Side-chain changes in a minibinder against a Zoogloea thioredoxin-like protein

The binder covered a surface of loops and adjoining helices on a thioredoxin-like fold domain-containing protein from Zoogloea. The 63-residue starting design met this surface mainly through its first helix and its second and third strands. All structures, and all gains, losses and ties in binding, were computed rather than measured.

Target sequence: MFARLSARIVALTAALLLATHTAAAGPPAALQSSLHEAGGRPDLLYVVLFSLPDCPYCVAVRQAYLPALPDDPRFGERVRIREVGIGSTKQLVDFDGQKASHADVARRLKVKFAPTVLFLDAGGQPRAEPLLGGDSVGFYGGYLEKRVMQALEAIPRARRD

Starting binder sequence: MTERDYRRALREFRAAMREWGIDIPASAVVYVDRDTLSGRRRAVIFDRDDDDRLDLREFYLAD

Here is the predicted structure of the unmutated complex.
């Protein structure tokens, strides 16, 4: 008996459903932005886009360049694409498995510009130089490929039997 | 943006780049201004890439 809980209607108006379930606009950023994989994959490369809301310089990076990486047979299975909102209070799972806000991650990694792409190993350590700024003259794809190859060469592959 | 604000923004930008291990070469041309549409501070870097091609990179500075 929740006779005093007319908040049941408020709960049914889905503050819980909206807060805990899919907003119609897509999955929560914190779930997609996990920087930690349980079970250990020390051979992963995290390609992390740091962005701001309404950032035209971020658009091609987010929509054209980064999504192509997981499909590349040379390295795609080792690559994880993630996005961090520089000023966002949304939560994610940090590289050490602890909760942090997007803004906390950006501050710790000293990212103050959007777009910025970092190339981080499973421990959150840089393995190639960052890419700063958007694609203005069409060279971005080549820079991106070069950074990914450099980072993967620096990260030992997982041993296999 | 005042002259004083501009010089401060440029120093902050160069310092932030150095924290990432990037020293912007003196030969690079750097602008910092305020984008009127978004109201955000913007930076533009003109420099040469590894193949000696002129490149332009644009981005917002987070507040």
């Amino acid at each position: 008996m929740f006779a005093r809980l007319s908040a049941r209607i408020v709960a049914l108006t889905a503050a819980l459903l909206l807060a805990t379930h899919t907003a119609a606009a897509g999955p929560p950023a914190a779930l997609q932005s996990s920087l930690h994989e349980a079970g250990g994959r020390p051979d992963l490369l995290y390609v992390v886009l740091f962005s701001l809301p309404d950032c035209p310089y971020c658009v091609a990076v987010r929509q054209a360049y980064l999504p192509a990486l997981p499909d590349d047979p040379r390295f795609g299975e080792r690559v994880r694409i993630r996005e961090v909102g520089i000023g966002s209070t949304k939560q994610l799972v940090d590289f050490d498995g602890q909760k942090a806000s997007h803004a906390d991650v950006a501050r710790r990694l000293k990212v103050k510009f959007a777009p910025t792409v970092l190339f981080l190993d499973a421990g959150g350590q840089p393995r190639a130089e960052p890419l700063l700024g958007g694609d203005s003259v069409g060279f971005y794809g080549g820079y991106l490929e070069k950074r990914v190859m450099q980072a993967l060469e620096a990260i030992p592959r997982a041993r296999r039997d | 943006m005042t002259e004083r604000d501009y010089r401060r923004a440029l120093r902050e930008f160069r310092a932030a780049m150095r924290e990432w291990g990037i020293d912007i070469p003196a030969s690079a041309v750097v602008y910092v201004d305020r984008d009127t549409l978004s109201g955000r501070r913007r930076a533009v870097i003109f420099d040469r890439d590894d193949d000696d091609r002129l490149d332009l990179r644009e981005f917002y500075l987070a507040d």

Trial 1. The starting design, serving as the current lead, received Asp55→Trp and Phe59→Ile in its third strand. Asp55 had contacted target Phe139 and hydrogen-bonded to Tyr143; Phe59 had rested against target Phe113, Leu132 and Gly133. The variant was predicted to bind worse. It could not be placed reliably, and neither change could be blamed individually.

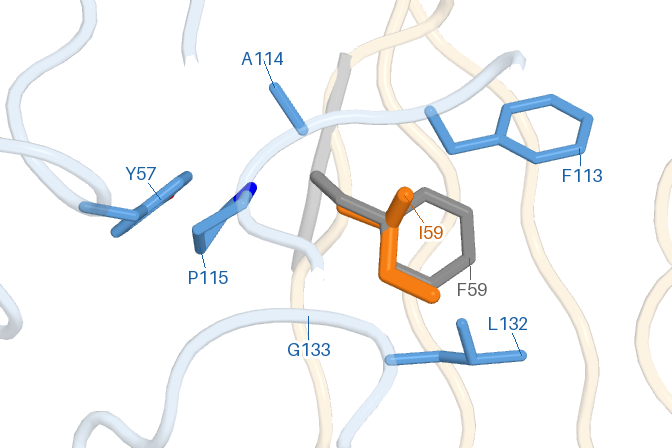
Phe59→Ile near target Phe113, Leu132 and Gly133, with the old side chain gray, the new one orange and target residues blue. The close-ups each come from a single predicted structure, whose polar contacts are dashed; the text counts only contacts that most of the models share.

Trial 2. Phe13→Tyr altered a first-helix contact with target Phe113, while Glu58→Val replaced a residue that touched target Tyr57 and hydrogen-bonded to Gly134 and Ser136. Together, the changes appeared to disfavor predicted binding. The binding geometry was uncertain, leaving the cause open.

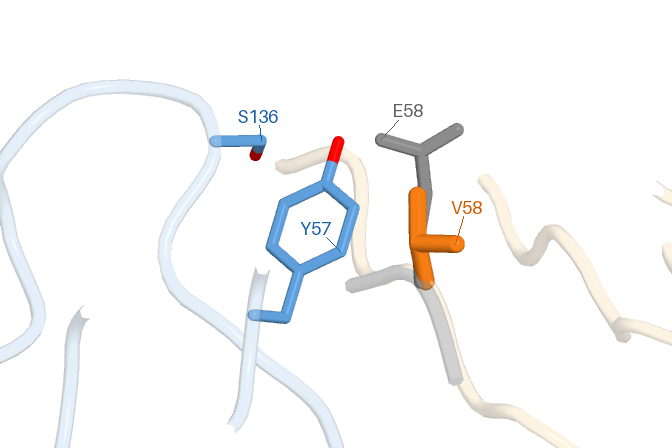
Glu58→Val beside target Tyr57 and Ser136.

Trial 3. Arg53→Met, Tyr60→Met and Ala62→Lys were combined. Arg53 had touched target Phe139; Tyr60, target Cys55, Pro56 and Tyr57; and Ala62, target Leu52, Ile86 and Lys112. Compared with the current lead, the combination was predicted to reduce affinity. No dependable complex emerged, although lysine might have been repelled by target Lys112.

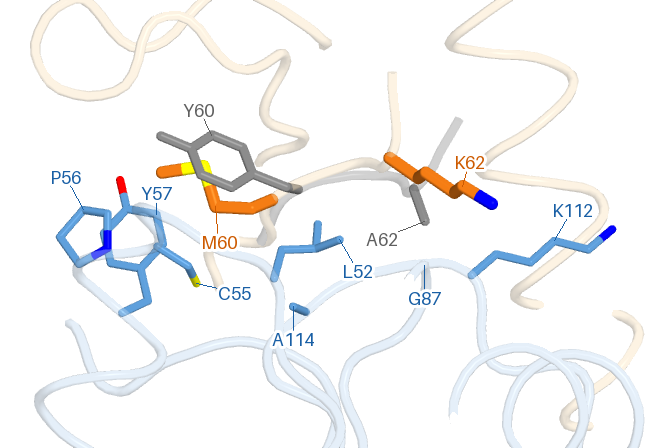
Tyr60→Met and Ala62→Lys near target Leu52, Cys55, Tyr57 and Lys112.

Trial 4. Glu58→Phe alone replaced the glutamate that lay against target Tyr57 and hydrogen-bonded to Ser136. With this change, affinity was expected to decrease. The model settled on no clear arrangement; in this background, the polar contact may have mattered.

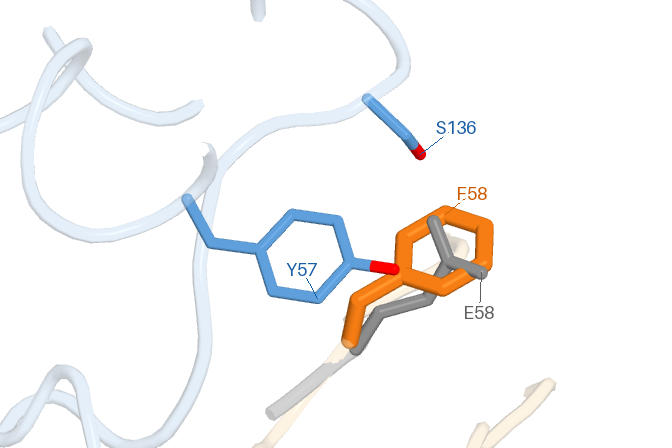
Glu58→Phe beside target Tyr57 and Ser136.

Trial 5. Ala62→Glu altered the loop residue that sat against target Leu52 and Ile86 and shared a backbone hydrogen bond with Lys112. The variant was predicted to bind less well. Its placement was unreliable, but a long, charged side chain plausibly suited this partly hydrophobic spot poorly.

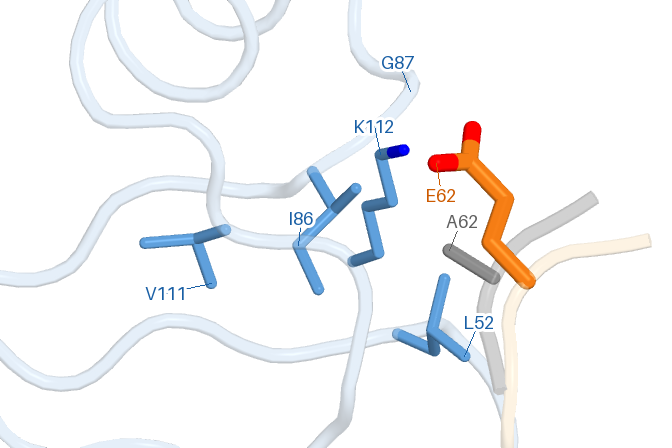
Ala62→Glu near target Leu52, Ile86 and Lys112.

Trial 6. Trp20→Glu, Leu56→Tyr and Tyr60→Pro were combined. Trp20 had covered a target patch including Val111, Phe113 and Leu132, while Leu56 and Tyr60 had hydrogen-bonded through their backbones to target Ser136 and Ala114, respectively. Together, the changes appeared to disfavor modelled binding strongly. No credible complex resulted. Charge on a hydrophobic patch and proline's missing amide hydrogen were both plausible causes.

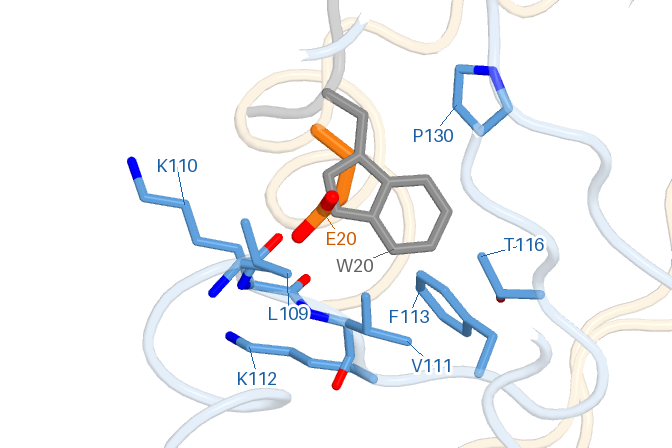
Trp20→Glu, overlaid on the earlier design's pose, near target Lys110, Val111 and Phe113.

Trial 7. Glu3→Arg altered a first-helix residue without steady target contact, and Tyr60→Ile replaced the ring lying against target Cys55, Pro56 and Tyr57. The pair was predicted to enhance affinity greatly and became the current lead. Ile60 kept the backbone bond to target Ala114 and exchanged the Pro56 contact for Leu52, while Arg3 remained uninvolved. A compact, strand-favoring side chain probably fitted better here, although neither change was tested alone.

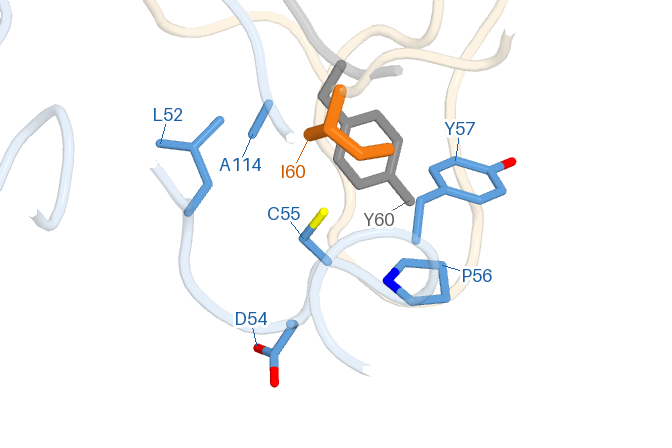
Tyr60→Ile among target Leu52, Cys55, Tyr57 and Ala114.

Trial 8. Arg57→Phe and Glu58→Ile altered the third strand. Arg57 had grazed target Leu132 through Asp135 and Tyr143; Glu58 had hydrogen-bonded to target Tyr57 and Ser136. With both changes, affinity was expected to fall sharply. Phe57 found no steady partner, and Ile58 lost those hydrogen bonds while keeping its backbone bond to target Gly134. Either loss could have contributed.

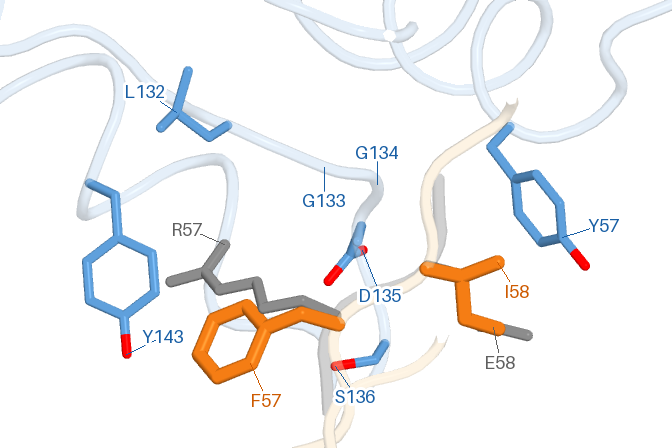
Arg57→Phe and Glu58→Ile near target Tyr57, Gly134, Asp135 and Ser136.

Trial 9. Asp55→Arg reversed a negative charge that, in the current lead, lay close to target Asp135. The variant was predicted to bind better and was carried forward. Arg55 lay against target Tyr143, and binder Asp49 regained a hydrogen bond to that tyrosine. Relief of charge repulsion was the likely reason.

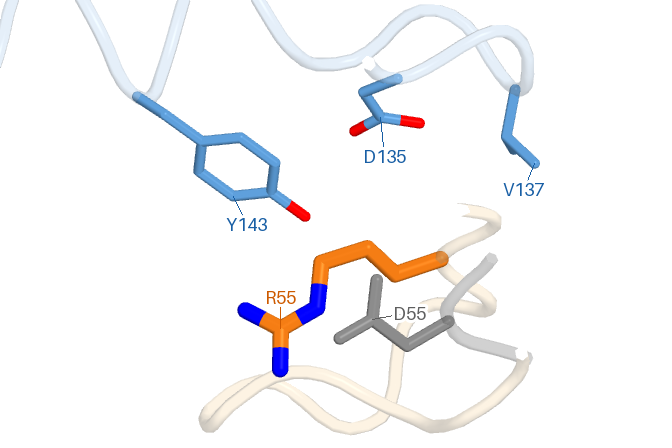
Asp55→Arg near target Asp135 and Tyr143.

Trial 10. Arg57→His replaced a side chain that only brushed target Leu132 and Gly134. Taken on its own, it appeared to disfavor predicted binding strongly. His57 hydrogen-bonded to the backbone of target Leu132, but binder Met17 lost contact with that leucine, and binder Arg55 approached the like charge of target Arg147. The arginine's own sparse contacts did not explain so large an effect.

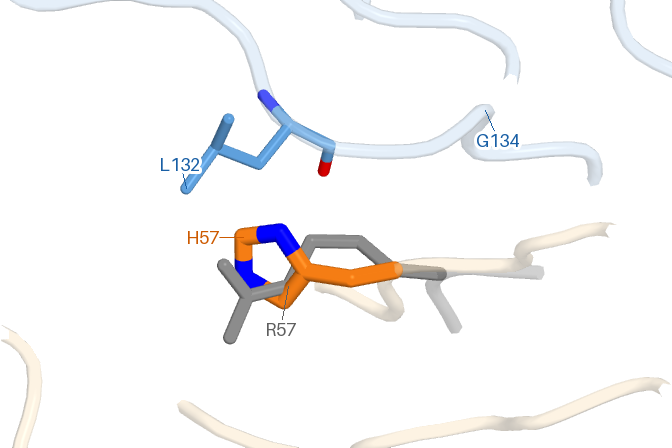
Arg57→His beside target Leu132 and Gly134.

Trial 11. Phe13→Trp and Ala16→Phe enlarged helix residues touching target Phe113, while Ile60→Pro replaced the residue backbone-bonded to target Ala114. Compared with the current lead, the set was predicted to reduce affinity greatly. The binder had no well-defined position. Crowding in the helix or disruption of strand pairing by proline could have been responsible.

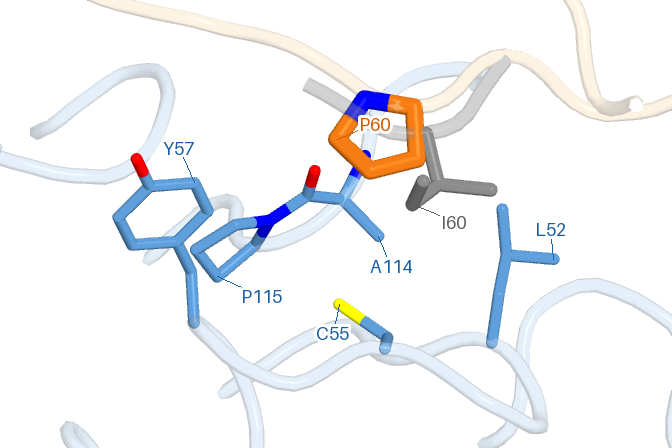
Ile60→Pro near target Cys55, Tyr57 and Ala114.

Trial 12. Arg18→Ala altered a helix residue lacking steady target contact, and Glu58→Phe removed the hydrogen bonds to target Tyr57 and Ser136. Affinity was expected to stay about level, and the current lead was retained. Phe58 leaned on both residues, and binder Arg57 gained a hydrogen bond to the backbone of target Leu132. These contacts may have compensated; the contrast with trial 4 suggested dependence on the surrounding sequence.

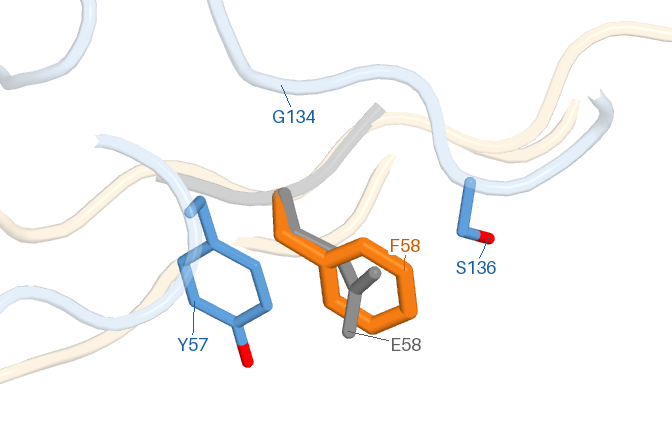
Glu58→Phe near target Tyr57, Gly134 and Ser136.

Trial 13. Arg55→Lys, Leu56→Ala and Ala62→Val were combined. The old residues had touched, respectively, target Tyr143, Val137, and Leu52 with Lys112. The variant was predicted to bind worse. Lys55 kept its partner, Ala56 lost target Val137 but bonded to the Ser136 backbone, and Val62 exchanged target Leu52 for Ile86. Poorer hydrophobic packing was a possible cause.

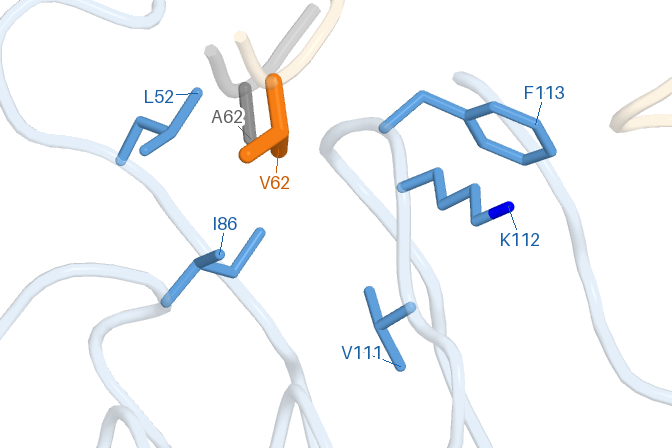
Ala62→Val near target Leu52, Ile86 and Lys112.

Trial 14. Met17→Ser shortened a helix residue lying against target Phe113 and Leu132. Taken on its own, it appeared to disfavor modelled binding strongly. Ser17 made no lasting contact, and binder Trp20 shifted from target Pro130 and Leu132 toward Phe113. Methionine had probably filled a hydrophobic space that a small polar residue could not.

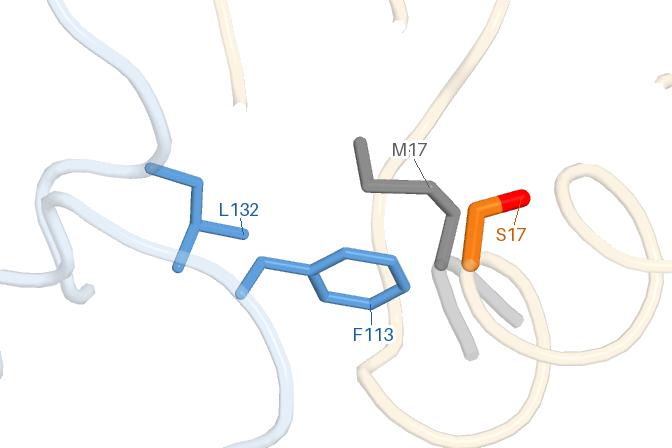
Met17→Ser near target Phe113 and Leu132.

Trial 15. Trp20→Leu replaced the ring contacting target Val111, Leu118, Pro130 and Leu132, and Leu56→Ile altered the contact with target Val137. The pair was predicted to roughly preserve affinity and was not adopted. Leu20 touched target Lys110 and Phe113, while Ile56 kept Val137 and added Ser136. New contacts from binder Ala16, Glu19 and Ile22 may have offset the lost ring.

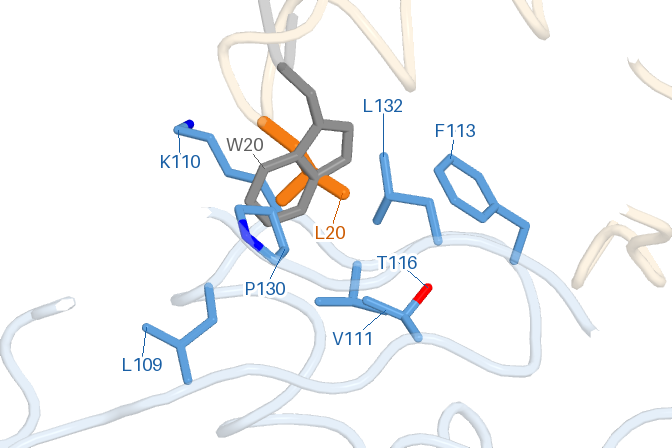
Trp20→Leu near target Lys110, Phe113 and Leu132.

Trial 16. Trp20→Leu and Glu58→Phe were joined by Ile22→Glu, at a loop position just grazing target Leu132. Trp20 had covered the patch around target Val111, and Glu58 had hydrogen-bonded to target Tyr57 and Ser136. With these changes, affinity was expected to increase, and the variant became the current lead. Leu20 reached target Lys110, Val111, Phe113 and Leu132, Phe58 lay against target Tyr57 and Ser136, and Glu22 stayed peripheral. The helix may have seated better, but no single change could be credited.

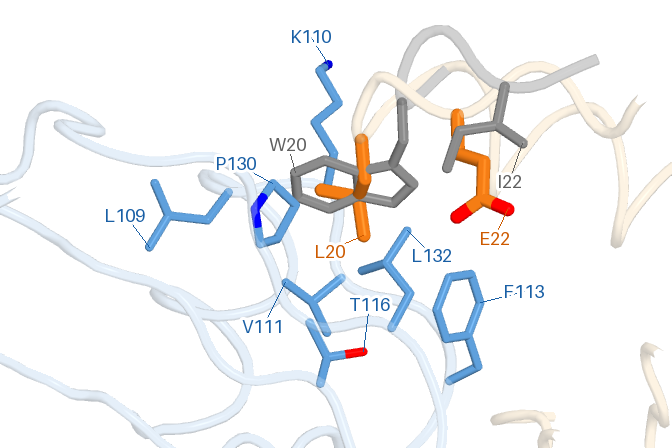
Trp20→Leu and Ile22→Glu near target Lys110, Val111, Phe113 and Leu132.

Trial 17. Phe59→Ile alone replaced the ring resting on target Phe113, Leu132 and Gly133. The variant was predicted to bind far worse. No trustworthy complex was obtained. Consistent with trial 1, a shorter, branched side chain probably could not replace the broad aromatic face.

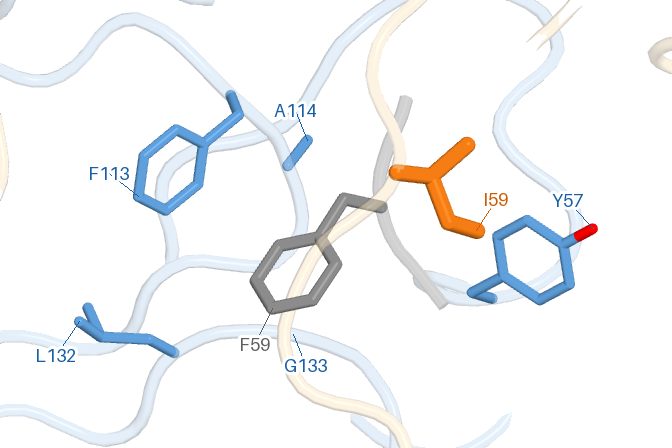
Phe59→Ile, overlaid on the earlier design's pose, near target Phe113, Leu132 and Gly133.

Trial 18. Glu22→Tyr altered the loop residue at the fringe of target Leu132. Taken on its own, it appeared roughly neutral for predicted binding and was not kept. Tyr22 was equally marginal, suggesting a tolerant position, although binder Leu20 and Arg55 lost touch with target Lys110 and Tyr143, respectively.

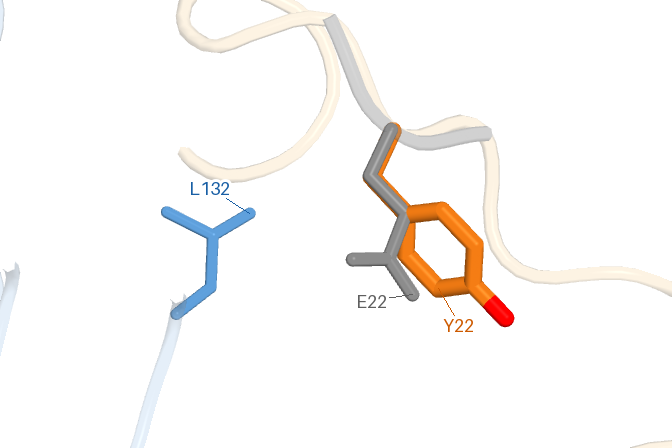
Glu22→Tyr beside target Leu132.

The best design came from trial 16 and carried Glu3→Arg, Trp20→Leu, Ile22→Glu, Asp55→Arg, Glu58→Phe and Tyr60→Ile. It was predicted to bind far better than the starting design, with a confidently modelled interface.

Final binder sequence: MTRRDYRRALREFRAAMRELGEDIPASAVVYVDRDTLSGRRRAVIFDRDDDDRLRLRFFILAD

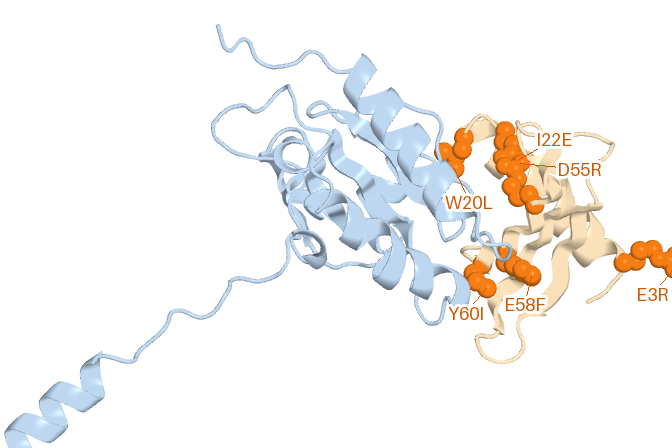
The final complex, with the target pale blue, the binder pale orange and side chains that differ from the start as orange spheres.

Overall, the predictions favored hydrophobic cover of target Phe113 and Leu132, most clearly by binder Met17 and Phe59, supported by Phe13, Ala16 and Leu20. They also favored an extended binder segment whose backbone bonded to target Ser136, Gly134, Ala114 and Lys112 through positions 56, 58, 60 and 62. Along it, the preferred side chains were arginine at 55, away from like-charge repulsion with target Asp135, arginine at 57, isoleucine at 60 and a small alanine at 62. Phenylalanine at 58 suited only some backgrounds, and position 22 appeared permissive. The predictions argued against shrinking Met17 or Phe59, placing rings at 57 or enlarging Ala62. Proline at 60 and charge at 20 also looked unfavorable, although both were tested only alongside other changes.